# A nanobody against shikimate kinase

The starting design is a 126-residue nanobody that lays its long CDR3 across a loop-rich site on shikimate kinase.

Target sequence: MSDPTVRPGPGSASDRARAMARREAPDAQSEASAERDDTLAGAVDRPAVVLIGPPGSGKSSVGAAIARATGLALRDTDNDIEQMAGKSIPDIFTQDGEPHFRDLERTAVRRALGEHRGVLALGGGAILAPETRAILAGAPVVFLSLSMSTGVRRTGLASNRPLLAGLNPRATYKALLDARLPLYREIARHEVETDNLSVAEVARIIIEKLELA

Starting design: EVQLQASGGGLVQAGGSLRLSCAASGRTSNINIMAWFRQAPGKEREFVTAIYLSSDETSYTDSVKGRFTISRDNAKNTVYLEMNSLKPEDTAVYYCATLKIIDGGDRDYFGFSAYWGQGTQVTVSS

Folding the sequences together gives this model.
Amino acid sequence: MSDPTVRPGPGSASDRARAMARREAPDAQSEASAERDDTLAGAVDRPAVVLIGPPGSGKSSVGAAIARATGLALRDTDNDIEQMAGKSIPDIFTQDGEPHFRDLERTAVRRALGEHRGVLALGGGAILAPETRAILAGAPVVFLSLSMSTGVRRTGLASNRPLLAGLNPRATYKALLDARLPLYREIARHEVETDNLSVAEVARIIIEKLELA
Amino acid sequence: EVQLQASGGGLVQAGGSLRLSCAASGRTSNINIMAWFRQAPGKEREFVTAIYLSSDETSYTDSVKGRFTISRDNAKNTVYLEMNSLKPEDTAVYYCATLKIIDGGDRDYFGFSAYWGQGTQVTVSS
């Protein structure tokens, strides 16, 4: 049973509110409040850490562990997408199609990067969008990597879709990695291999590398 | 979008050979797999073979192993299906398809989005 005493730190919502107040008075850009306008309080809308990686890499679990250890809030864009759509991600794919899912994903990621200050976990395919990669430039992105064999094991067989009959799960996961690995490595500030580490160990490494309190 | 042109079907006697080709054009940069499916009269469309574009790894349904070979050229957007030792039960409309691997973010799900070409008839007479 999860520990109910863990909670996010109080500062992120208060910092966002102050940033929004400054932006709502842009016509006062002249002399008044120049010091407050020069404060990149909008920059505090950047997350403290952004987790990326393929399916099975443990982004949500590691994100939760970082959040618990640091007091930072966790935001997972997969939850944002499901809330925006009012249905599960598998249902979005089957009912609305991948292009619609990717539109929702781009919107969710852009919104979260602009307003969330804690731990942000992205979906495995989020970095496919060039717009998303551009926004992630300069962010504290950590790539959670894993071997193909661990990824196949953790994800298991895909859903009962008819096209999976006759395809090799290992070759399929490898094809996914081959397409995405260069993108993960291009964007990431750090890479942490997760195969032989617990969730807690991965979280501790990330906290140390990024000097999170 | 992806556009697929399949060709090479026809009538052949049992034991004979045919070579099908399928060219993909348009938005091909996110295709992971090119595949052949077939549909015999009154049956569901079924998987025949696939090639993974990143690795050239291949997969075959059991009934065609050793008789059919999928390959592609260096341009990586055209695939071939060489069919040898053809049997009357291979009679079907053959469809070329591109498959894109789809996953639900960090939900540890994935499936496929398929784009289908026009079919080409293969008829194997006894």

Numbering is sequential along each chain, not an antibody scheme. CDR2 and the framework meet the target between Leu163 and Asp178, while CDR3 also reaches its charged Lys59, Glu82, Glu98 and Arg180. All structures and binding effects here are computed, not measured.

## Tyr52→Gln and Leu99→Phe

With Tyr52→Gln and Leu99→Phe, predicted binding drops sharply. In CDR2, Tyr52 hydrogen-bonds to target Asn168 and Thr172 and covers the adjoining helix, whereas Leu99 only grazes target Leu167. Losing the ring is a plausible cause, but the variant cannot be placed reliably.

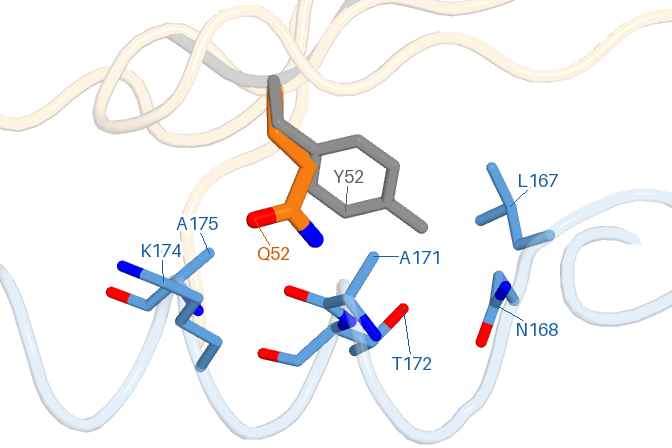
Tyr52→Gln overlaid on the earlier pose, with the old side chain gray, the new one orange, and target residues including Asn168 and Thr172 blue. The close-ups each come from a single predicted structure, whose polar contacts are dashed; a bond that most other predictions lack is treated as absent in the text.

## Leu99→Glu, Asp106→Trp and Phe110→Asp

The modelled Leu99→Glu, Asp106→Trp, Phe110→Asp variant binds far less favorably than the start. It removes a salt bridge to target Lys59 and puts charge where Phe110 meets target Thr155 and Tyr173. Either could hurt, though no dependable pose emerges.

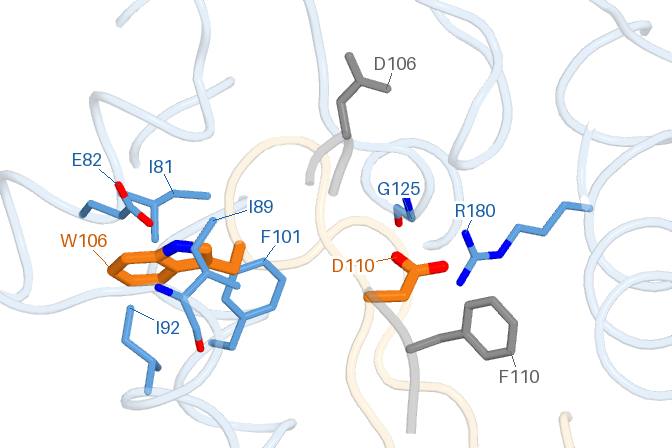
Asp106→Trp and Phe110→Asp overlaid on the earlier pose, with target Glu82, Ile89 and Arg180.

## Asn32→Asp and Arg107→Ser

The binder with Asn32→Asp and Arg107→Ser is predicted to match the start, which stays the working design. Arg107 bonds to target Asn79 and Glu82, while serine merely brushes target Pro55, suggesting those bonds are dispensable. Position 32, in CDR1, remains peripheral.

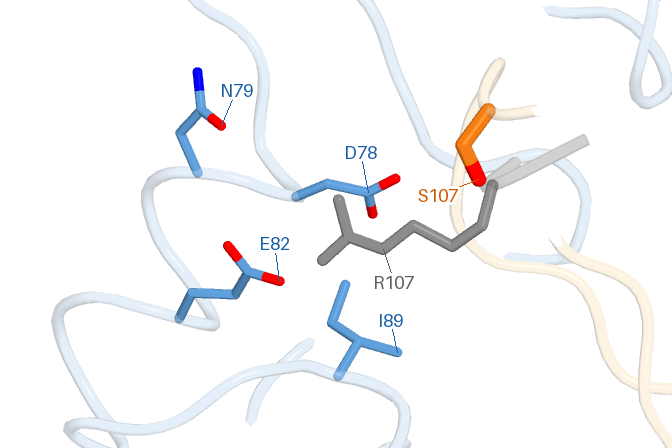
Arg107→Ser with target Asp78, Asn79 and Glu82.

## Ser59→Asn and Ile101→Leu

Ser59→Asn with Ile101→Leu is expected to weaken binding greatly. Ser59 hydrogen-bonds to the target's Gly166 backbone, and Ile101 rests against its Thr172, Ala175 and Leu176. These spots may be sensitive to shape, but there is no trustworthy pose to check.

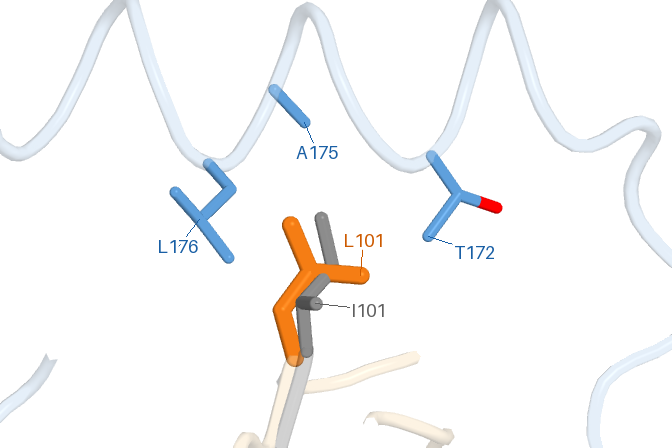
Ile101→Leu with target Thr172, Ala175 and Leu176.

## Asn32→His and Asp103→Val

With Asn32→His and Asp103→Val, predicted binding stays put, and neither is kept. Valine trades a salt bridge with target Arg180 for packing against that residue and target Leu176, perhaps an even exchange. His32 hardly reaches the target.

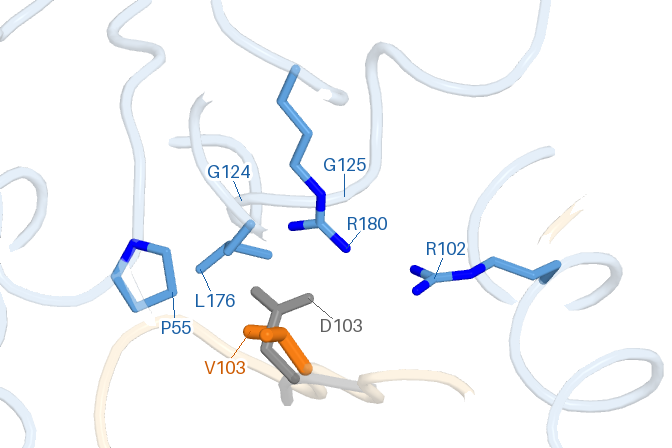
Asp103→Val with target Pro55, Leu176 and Arg180.

## Asp106→Ser and Phe110→Ile

In the modelled complex, the Asp106→Ser, Phe110→Ile variant binds more favorably and becomes the working design. Serine gives up the salt bridge to target Lys59 and hydrogen-bonds to target Asp76 and Asp78, partners an aspartate would repel. Ile110 keeps target Thr155 and Tyr173 and adds Pro55, Leu157 and Leu176. Either substitution could account for the gain.

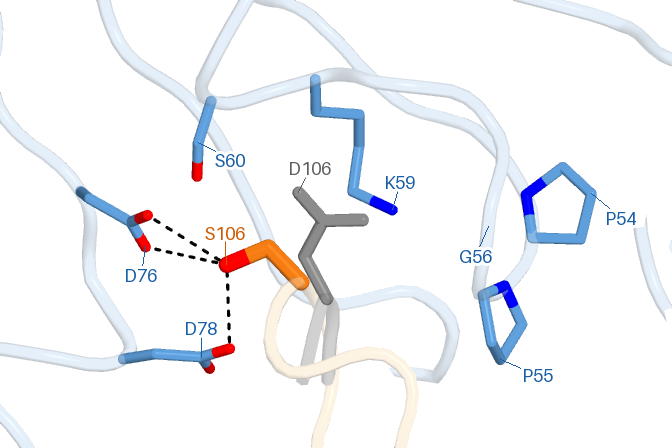
Asp106→Ser with target Lys59, Asp76 and Asp78.

## Tyr52→Thr and Phe112→Met

Tyr52→Thr with Phe112→Met gives a much weaker predicted binder than the working design. Two rings disappear, one lying against target Ala171 and Thr172, the other against target Leu164, Leu167 and Thr172. The pose becomes uncertain, so the rings may help anchor it.

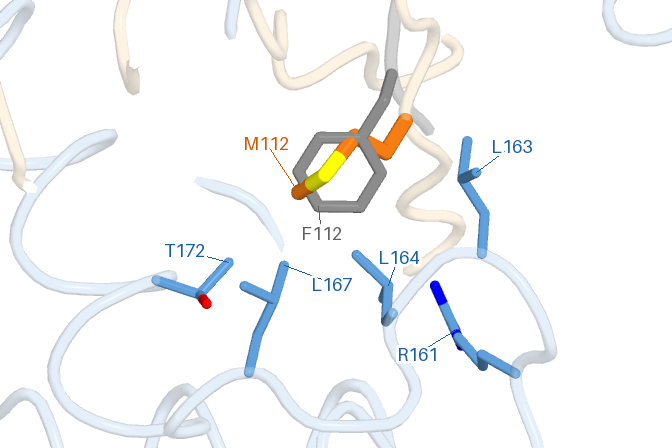
Phe112→Met with target Leu164, Leu167 and Thr172.

## Ser59→Asp and Phe112→His

The prediction is that Ser59→Asp with Phe112→His weakens binding severely. Position 59 moves its hydrogen bond along the target backbone from Gly166 to Asn168. His112 meets target Leu163 and Leu164 but loses Leu167 and Thr172; a polar ring probably suits this leucine patch poorly.

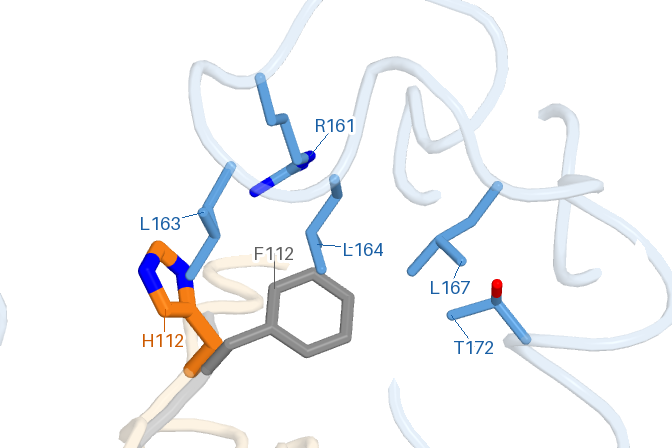
Phe112→His with target Leu163, Leu164 and Leu167.

## Asp103→Glu and Tyr109→Phe

With Asp103→Glu and Tyr109→Phe, predicted binding goes down. The longer Glu103 packs more widely and retains the salt bridge to target Arg180, but loses the one Asp103 now makes to target Arg102. Phe109 keeps target Pro90 and loses Phe93. These losses may outweigh the added packing.

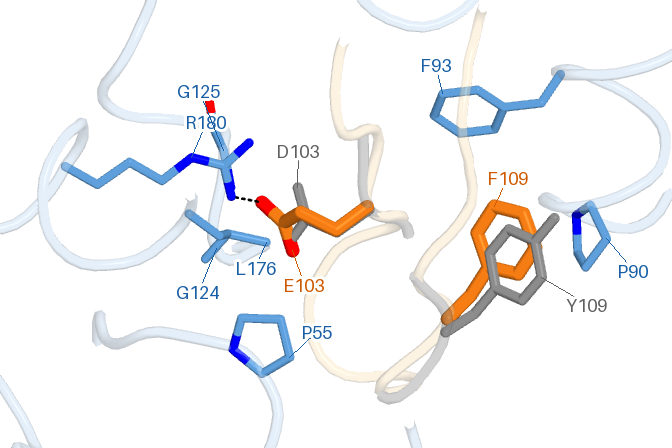
Asp103→Glu and Tyr109→Phe with target Pro90, Phe93 and Arg180.

## Ser59→Gly and Ser106→Asn

The modelled Ser59→Gly, Ser106→Asn variant binds about as favorably as the working design and is not adopted. Asparagine preserves the hydrogen bonds to target Asp76 and Asp78. Glycine drops the bond to target Gly166, apparently at little cost.

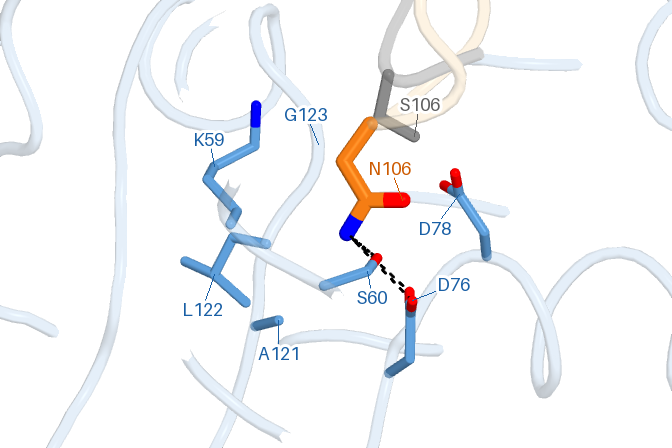
Ser106→Asn with target Lys59, Asp76 and Asp78.

## Ile102→Phe and Ile110→Phe

The binder with Ile102→Phe and Ile110→Phe is predicted to be weaker. Both rings touch the same target residues as the isoleucines they replace, so these contacts do not explain the decline. Nearby, Ile101 loses target Ala175.

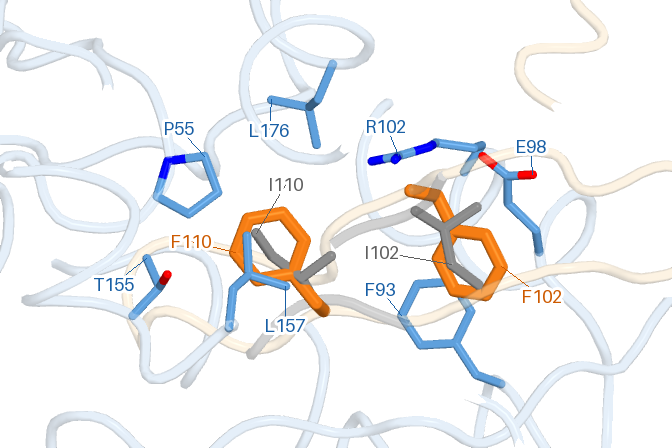
Ile102→Phe and Ile110→Phe with target Phe93, Glu98 and Leu157.

## Asn32→Trp, Ser106→Trp and Ile110→Leu

Together, Asn32→Trp, Ser106→Trp and Ile110→Leu are expected to weaken binding. Trp32 gains target Leu176 and Ala179, but Trp106 finds no stable partner, Leu110 loses target Thr155 and Tyr173, and the binder shifts. Tryptophan may be too bulky for serine's place beside the target's aspartates.

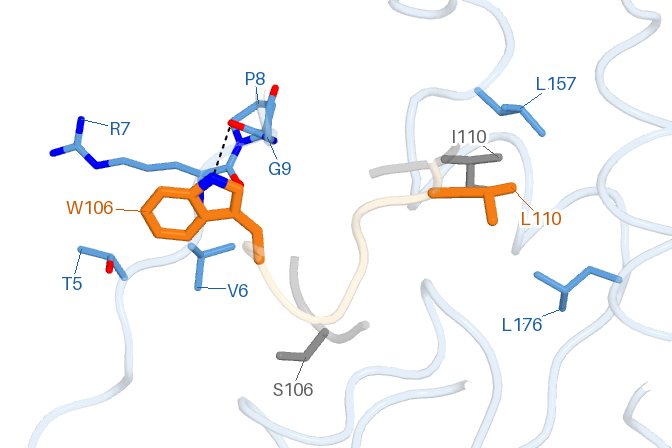
Ser106→Trp and Ile110→Leu with target Thr5 through Gly9, Leu157 and Leu176.

## Tyr109→Arg, Gly111→Arg and Ser113→Asp

With Tyr109→Arg, Gly111→Arg and Ser113→Asp, predicted binding goes up, and all three carry forward. Position 109 lets go of target Pro90 and Phe93, while Arg111 reaches that phenylalanine, which glycine did not. Asp113 lands near the like-charged target Glu98. The pose moves and Arg107 gains a salt bridge to target Asp78, so the benefit may come from reseating the loop.

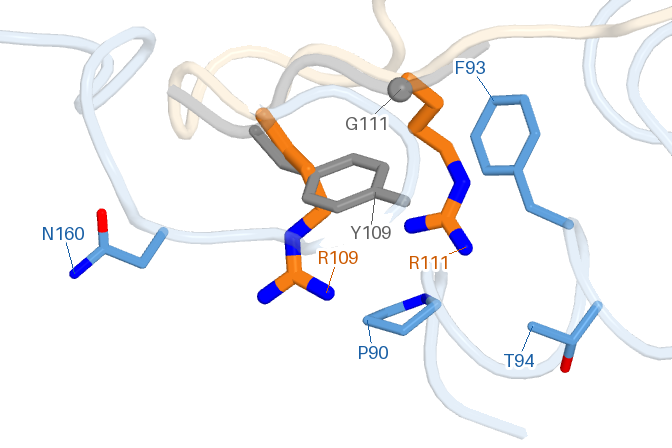
Tyr109→Arg and Gly111→Arg with target Pro90 and Phe93.

## Ile102→Thr and Ala114→Ile

In the computed complex, the Ile102→Thr, Ala114→Ile variant binds more favorably and becomes the working design. Threonine leaves target Phe93 but hydrogen-bonds to target Glu98 and Arg102, charged neighbors that plausibly prefer a hydroxyl. Ile114 adds glancing contact with target Leu163 and Leu164 and may also contribute.

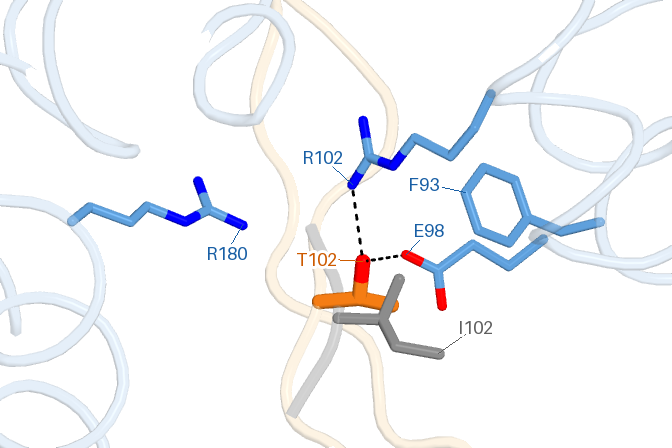
Ile102→Thr with target Phe93, Glu98 and Arg102.

## Gly104→Gln and Arg107→Thr

Gly104→Gln with Arg107→Thr gives a comparable predicted binder, so the working design stands. Threonine forfeits the salt bridges to target Asp78 and Glu82. Gln104 settles against target Phe93, which glycine only skims, and may compensate.

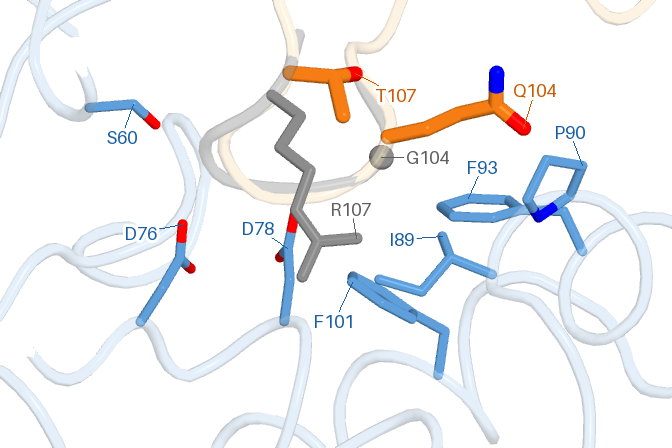
Gly104→Gln and Arg107→Thr with target Asp78 and Phe93.

## Thr102→Arg and Asp108→Gly

Thr102→Arg with Asp108→Gly is expected to weaken binding. The new arginine lies against target Phe93 without threonine's hydrogen bonds. Glycine removes a salt bridge to target Lys59 and a hydrogen bond to the target's Gly56 backbone. Lost polar pairing at either position could be responsible.

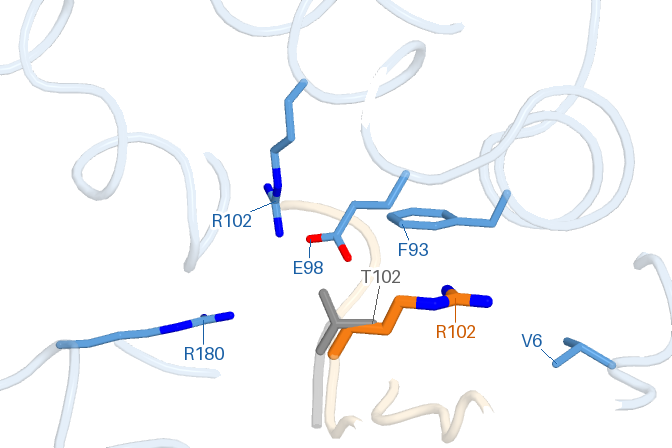
Thr102→Arg with target Phe93, Glu98 and Arg102.

## The resulting design and what the target wants

The best design combines Ile102→Thr, Asp106→Ser, Tyr109→Arg, Phe110→Ile, Gly111→Arg, Ser113→Asp and Ala114→Ile, all in CDR3. It is predicted to bind far better than the start, with a confidently modelled interface.

Final sequence: EVQLQASGGGLVQAGGSLRLSCAASGRTSNINIMAWFRQAPGKEREFVTAIYLSSDETSYTDSVKGRFTISRDNAKNTVYLEMNSLKPEDTAVYYCATLKITDGGSRDRIRFDIYWGQGTQVTVSS

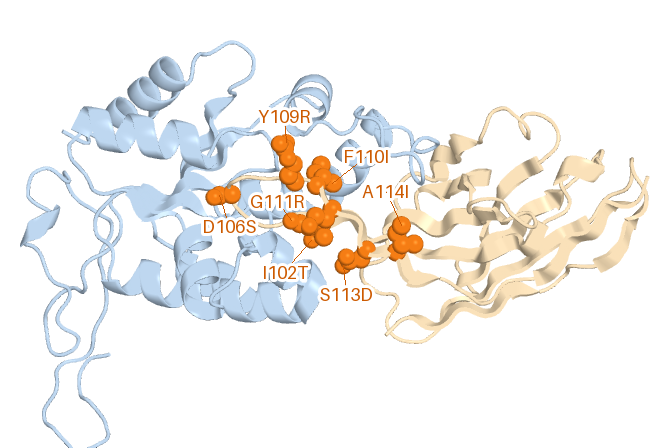
The final complex, with the target pale blue, the binder pale orange and substituted side chains as orange spheres.

Because no substitution is tested alone, preferences at single positions are inferences. The predictions favor aromatic Tyr52 and Phe112 and branched Ile101 against the target's Leu164–Leu176 stretch, with Ile110 among target Pro55, Leu157 and Tyr173.

In the polar part of the site, they favor Thr102 beside target Glu98, Asp103 between target Arg102 and Arg180, and Asp108 at target Lys59. Binder position 106 suits a compact, neutral hydrogen-bond donor, serine or asparagine, facing target Asp76 and Asp78. Arg111 covers target Pro90 and Phe93, while Arg107 appears replaceable despite its salt bridges.

The predictions disfavor variants that remove the binder's rings at 52 or 112, put polar groups at 110 or 112, enlarge Ser59, or add bulk at 102 or 106.